Changes to a minibinder against a Lachnospiraceae transcriptional regulator

The target was a transcriptional regulator from Lachnospiraceae.

Target sequence: MKSIQNSSQTTIWKVARLKRAMTQPRYGSRLAAAQDIGMGESTLAAIENGDRIPLPEEVWMMAEVYNAPELKCTFCHDYCRLGVDVPKAEDASLEHIAVNAYNVLRNTSQLRDSLMEIVADGKITDDEKPEMTRILKALDDVVQVAQDLKYAVQKSEIEERRYG

Starting binder sequence: MERERERLKRRFKRIMREYDRQFEKVMRKFEEFMEAMASGGDDPTLRELLREIARLMIELARLFRKLVDLLREMFESQ

In silico complex, binder last:
Amino acid sequence: MKSIQNSSQTTIWKVARLKRAMTQPRYGSRLAAAQDIGMGESTLAAIENGDRIPLPEEVWMMAEVYNAPELKCTFCHDYCRLGVDVPKAEDASLEHIAVNAYNVLRNTSQLRDSLMEIVADGKITDDEKPEMTRILKALDDVVQVAQDLKYAVQKSEIEERRYG
Amino acid sequence: MERERERLKRRFKRIMREYDRQFEKVMRKFEEFMEAMASGGDDPTLRELLREIARLMIELARLFRKLVDLLREMFESQ
């Protein structure tokens, strides 16, 4: 079972607030941050302690208030790990797309090993057909991520050239 | 039939070695990118690293597709 919370560490939500506080001292106050986000302080505390998963709108507001767009990327990955469908973010930041690409690649080692076992076996059994389906999907994912990264870099270069 | 299957297996293993080498290149470049990001690298430097990663990943995807196509050929002949 996948863990919703990654250990006893401080959550990314609290880290983002405290990081923002380094340039905006107001956000050293959880109460002030909660007011600007539009939630109760106890709600933000529960989110920061890992006791509650924030709603998508709350993540959006935290990302804007803390100037931390990476929070949206992390939230999308956590939602997928909980089995909730999350729309793909086609306007995701370059860093988000890069982190996603890295994660996709890191997970392909198991698929590489599966390919070698299937070749060594010399035939596809009924037990191996679902694995072939997973391999074909993984190929589609690698292709898509490579294309997404390519387009994101090109878009970033065009926007920089237009606006300096 | 058995001879053709062994030919396909040899080609599969050869392309798998190319895939492994390309995979290592991609992972090393990601490590460079993450280190540059952690040390406060500027945006043009980070973008250039990501551009190279994208180029390397497209080649990796090409190799992966060749492996899948070879697998399909080997098992369609059963």

All structures and outcomes reflect how a predictive model saw the interface, and none was measured in a laboratory.

Mutant 1 made the binder changes R47->F, R51->Y and L71->M, and its predicted affinity was lower than that of the starting design. On binder helix 2, the arginines had formed salt bridges with target E160 and E157, which uncharged rings could not replace. M71 kept contact with target L115 and M132 but lost I118.

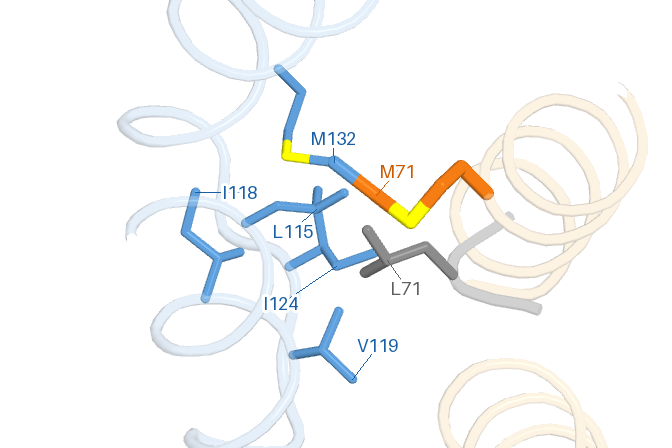
L71->M beside target L115, I118, V119, I124 and M132, with the old side chain gray, the new one orange and target residues blue. Dashes in these pictures mark polar contacts in a single prediction; a bond that most other predictions lack is treated as absent in the text.

Mutant 2 introduced M27->L, F30->L and F64->L into the starting design and was inferior by the score. Binder M27 and F30 had covered target Y102 and L105, while F64 lay against target L115, I135, A138 and L139. The mutant could not be placed reliably, so its contacts offered no explanation.

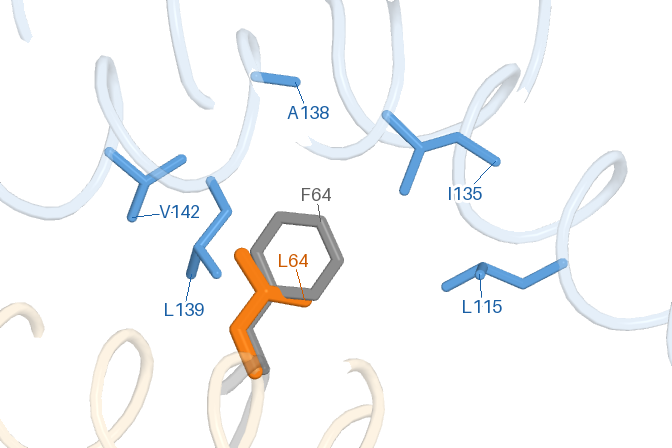
F64->L, overlaid on the earlier pose, near target L115, I135, A138 and L139.

Mutant 3, with R5->G, I53->L and L71->F, was expected to reduce affinity. Glycine gave up a hydrogen bond to the backbone of target G122, and L53 lost contact with target L149. These losses may have outweighed the added reach of F71 to target V119 and I124.

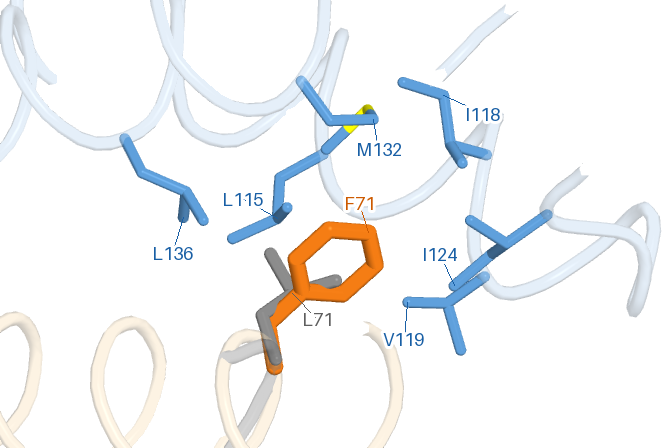
L71->F near target L115, I118, V119 and I124, with the old binder overlaid on the new pose.

For mutant 4, R5->K, Y19->L and F23->R, the predicted effect was negative. On binder helix 1, a ring resting on target L105 gave way to a positive charge near target R112, probably trading hydrophobic contact for repulsion. K5 also lacked the hydrogen bond to target G122.

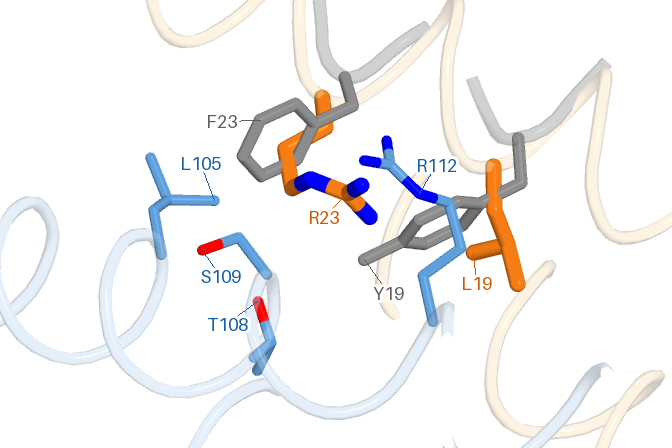
F23->R and Y19->L near target L105, T108, S109 and R112.

Mutant 5 combined M27->L, I58->Q and F75->N and left predicted affinity about the same. Binder F75 had contacted target I118 and the G122 to I124 loop. Asparagine covered less surface but hydrogen-bonded to the backbone of target I124, perhaps compensating. The starting design remained the best design so far.

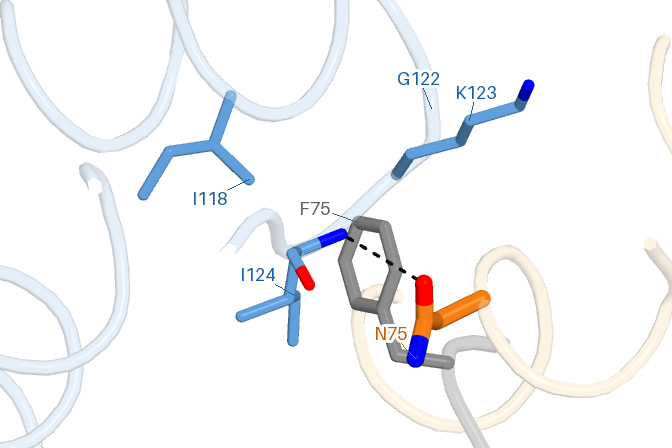
F75->N beside target I118, G122, K123 and I124.

Mutant 6, carrying A61->W, V68->L and R72->M, was far inferior by the score. Binder A61 had sat against target V143, and V68 against target L139. Tryptophan may have been too bulky for the alanine site, but there was no dependable model of the complex to confirm this.

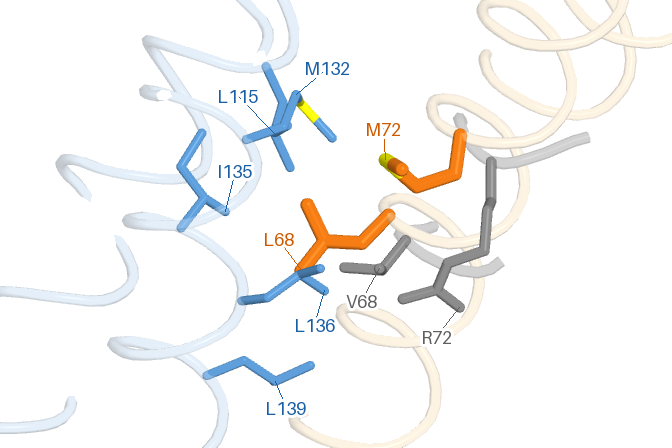
V68->L and R72->M near target M132, I135, L136 and L139.

Predicted affinity was lower for mutant 7, M16->A, F64->L and F75->V. All three side chains shrank, plausibly burying less hydrophobic surface. Binder M16 had spanned target R112, L115 and M116, whereas alanine only grazed M116. L64 met a smaller patch at target L111 and L139, and V75 scarcely reached the target.

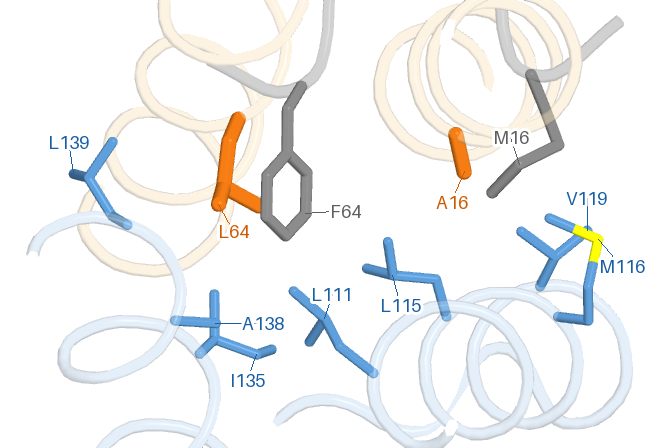
F64->L and M16->A near target L111, L115, M116 and L139.

Mutant 8 carried A54->F, F64->Y and R72->E, with a negative predicted effect. Binder A54 had fitted against target L149 and K150, where a ring might crowd, and Y64 added a hydroxyl at a hydrophobic site. Both explanations were tentative because the mutant's placement was uncertain.

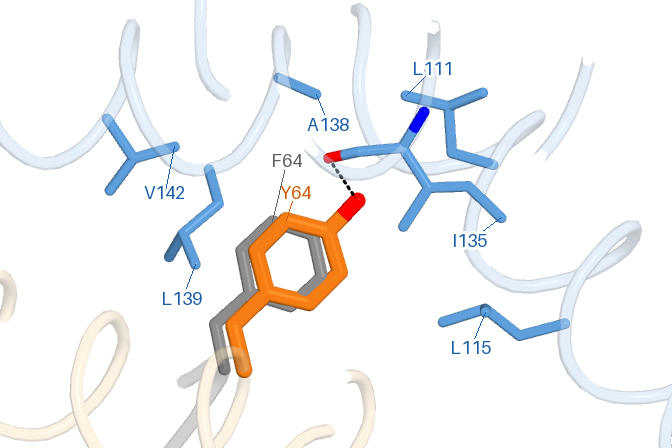
F64->Y near target L115, I135, A138 and L139.

Mutant 9, with M34->F, V68->I and M74->I, was expected to enhance affinity. F34 retained target Y102 and added V99, while I68 retained target L139 and added L136. Modestly larger side chains appeared to fill these hydrophobic sites better, although neither was tested alone. I74 made no consistent contact. All three changes were carried forward.

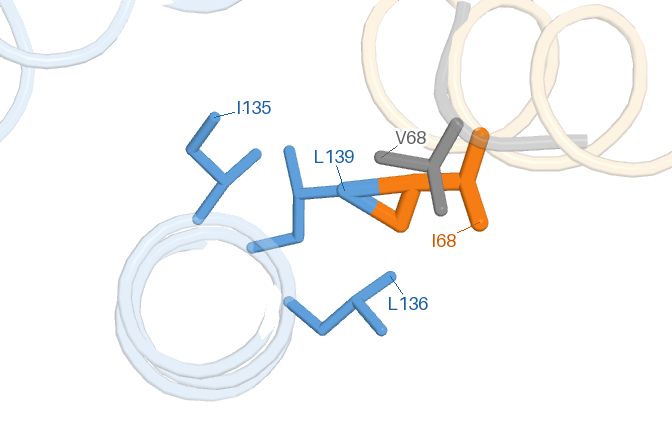
V68->I beside target I135, L136 and L139.

Mutant 10 added K9->D, F34->Y and R72->A to that design, and predicted affinity was lower. Y34 left target V99 and Y102 for C73 and C76, suggesting that its hydroxyl suited the original patch poorly. Binder K9 and R72 had made only marginal contact.

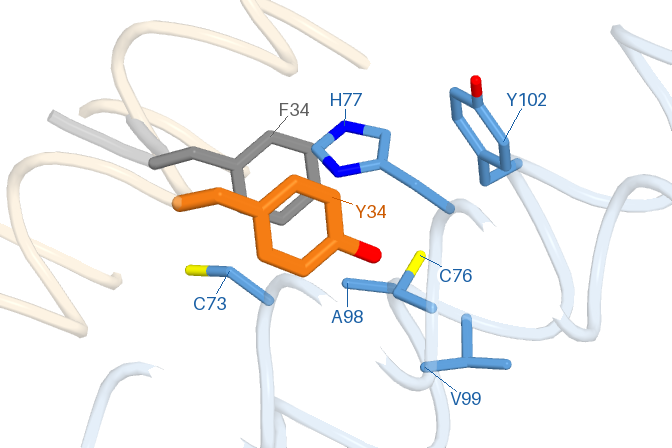
F34->Y with target C73, C76, V99 and Y102.

The predicted effect of mutant 11, R47->T, A61->F and F75->V, was strongly negative. The short threonine lost the hydrogen bond to target S156 and the salt bridge to target E160. F61 put a large ring against target V143, while V75 kept target I124 but lost I118. Lost polar bonds and crowding may both have contributed.

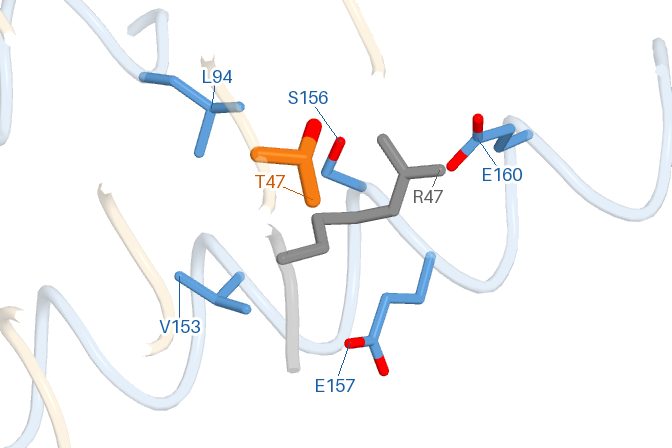
R47->T near target S156, E157 and E160.

Mutant 12, F23->Y, F33->Y and L60->Y, was superior by the score. Y23 and Y33 preserved contacts with target L105 and A98, respectively. Binder L60 had only brushed target L105, whereas tyrosine lay against target L105 and V142 and hydrogen-bonded to T108. This pairing of ring and hydroxyl was a plausible, though not isolated, source of the gain. The mutant became the best design so far.

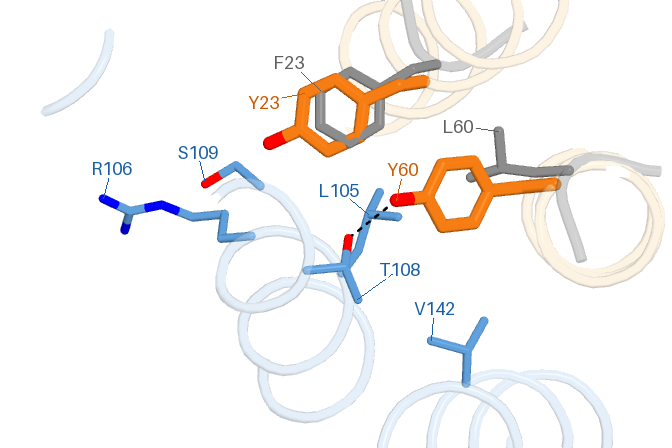
F23->Y and L60->Y near target L105, T108 and V142, with the old binder overlaid on the new pose.

Mutant 13, with Y23->E, L67->V and F75->D, was about equal by the score and was not retained. E23 exchanged contact with target L105 for a hydrogen bond to S109, V67 engaged target L115, and D75 stayed against target I124. Binder Y60 lost its hydrogen bond to target T108, so gains and losses may have cancelled.

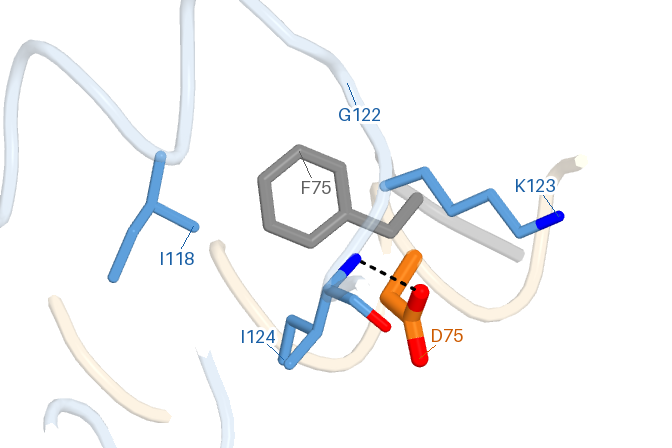
F75->D beside target I118, G122, K123 and I124.

Predicted affinity was much lower for mutant 14, Y23->H, Y33->K and A54->V. H23 replaced packing against target L105 with a hydrogen bond to its backbone, and K33 lost target A98. V54 kept the contacts of alanine, so removal of the tyrosines seemed the likelier cause.

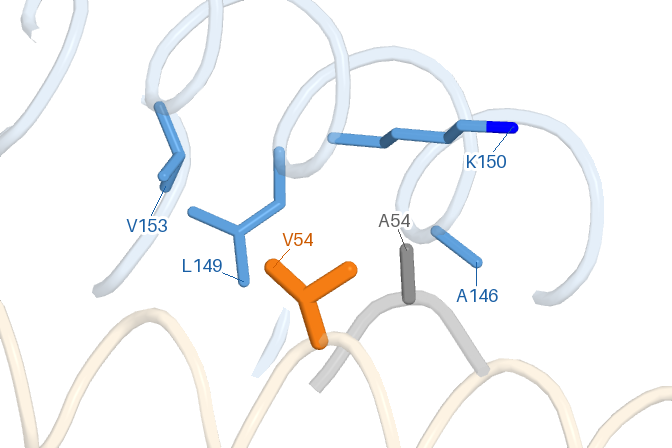
A54->V near target A146, L149, K150 and V153.

Mutant 15 combined V26->T, F64->L and R72->M, and the predicted effect was positive. T26 still met target L105, L64 kept target L139 but lost L115 and I135, and M72 only skimmed target M132. Although binder Y23 gained target S109, the contacts did not readily explain the improvement. All three changes were carried forward.

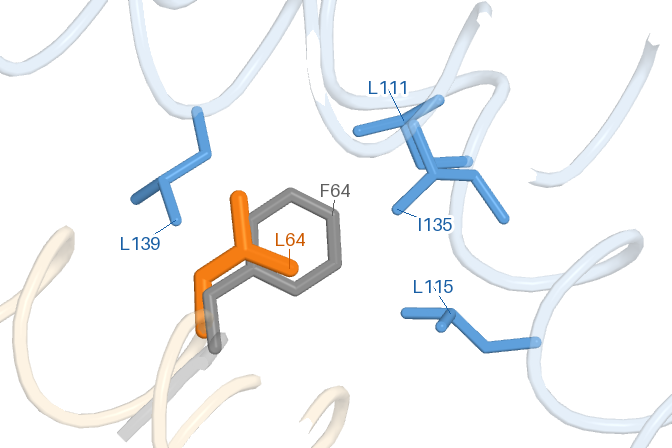
F64->L near target L111, L115, I135 and L139.

Mutant 16, K9->R, Y19->I and A61->F, was expected to reduce affinity greatly. R9 reached target D121, and I19 made no lasting contact. F61 lay against target V143 and the binder shifted, separating its M16, L50 and R65 from target L115, L149 and L139, respectively. The ring may have acted as a wedge.

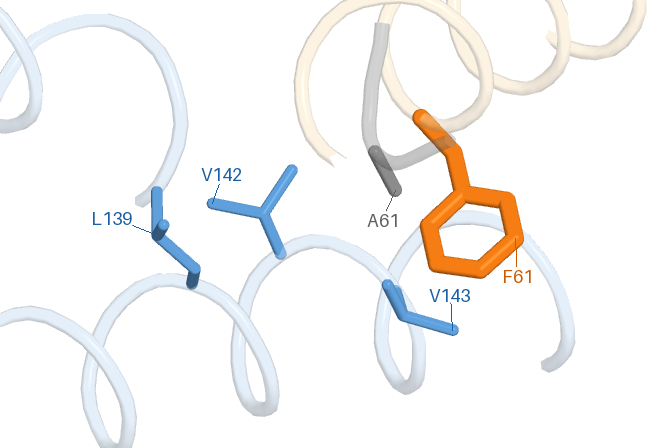
A61->F beside target L139, V142 and V143.

Mutant 17, with F12->Y, A54->V and L71->S, had a roughly neutral predicted effect and was not retained. Y12 hydrogen-bonded to the backbone of target L115 and reached I118, possibly offsetting the loss of target V119 by the smaller S71. V54 again stayed against target L149 and K150.

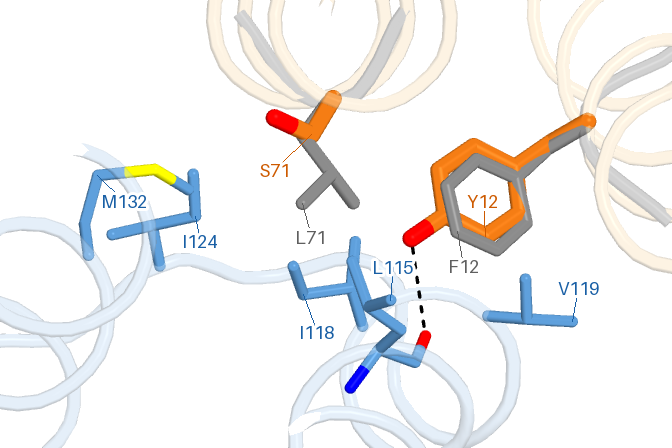
F12->Y and L71->S near target L115, I118 and V119, with the old binder overlaid on the new pose.

The best design overall was mutant 15, which had a confidently modelled interface and was far superior to the start by the score. It carried F23->Y, V26->T, F33->Y, M34->F, L60->Y, F64->L, V68->I, R72->M and M74->I.

Final binder sequence: MERERERLKRRFKRIMREYDRQYEKTMRKFEEYFEAMASGGDDPTLRELLREIARLMIEYARLLRKLIDLLMEIFESQ

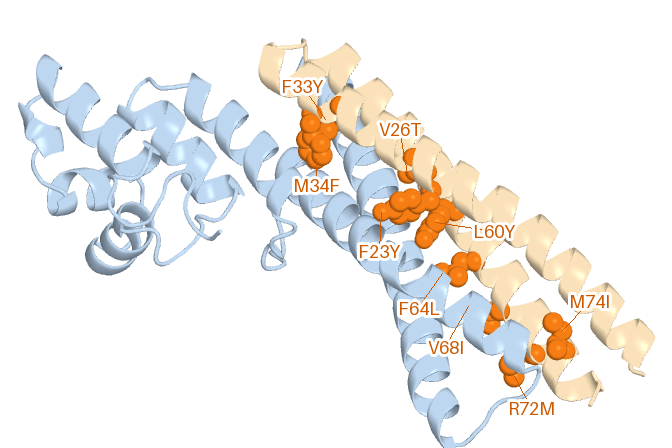
The final complex, with the target pale blue, the binder pale orange and side chains that differ from the start as orange spheres.

The predictions favored a broad hydrophobic face supported by a few polar bonds. On binder helix 1, this meant F12 and M16 around target L115, a salt bridge from D20 to target R112, and aromatic residues at 23, 30, 33 and 34 along target A98 to L105. On helix 2, it meant R47 and R51 opposite target E160 and E157, a small residue at 54, tyrosine at 60 bonding to target T108, and aliphatic L64 and I68 against target L139. Binder position 75 tolerated polar residues.

The predictions most consistently disfavored a large ring at binder position 61, which accompanied a large setback every time. They also weighed against replacing R47, shortening M16, placing a positive charge at 23 or 33, and adding a hydroxyl to F34. Because changes were always made in groups, these preferences remained inferences, and F64->L itself appeared in both inferior and superior mutants.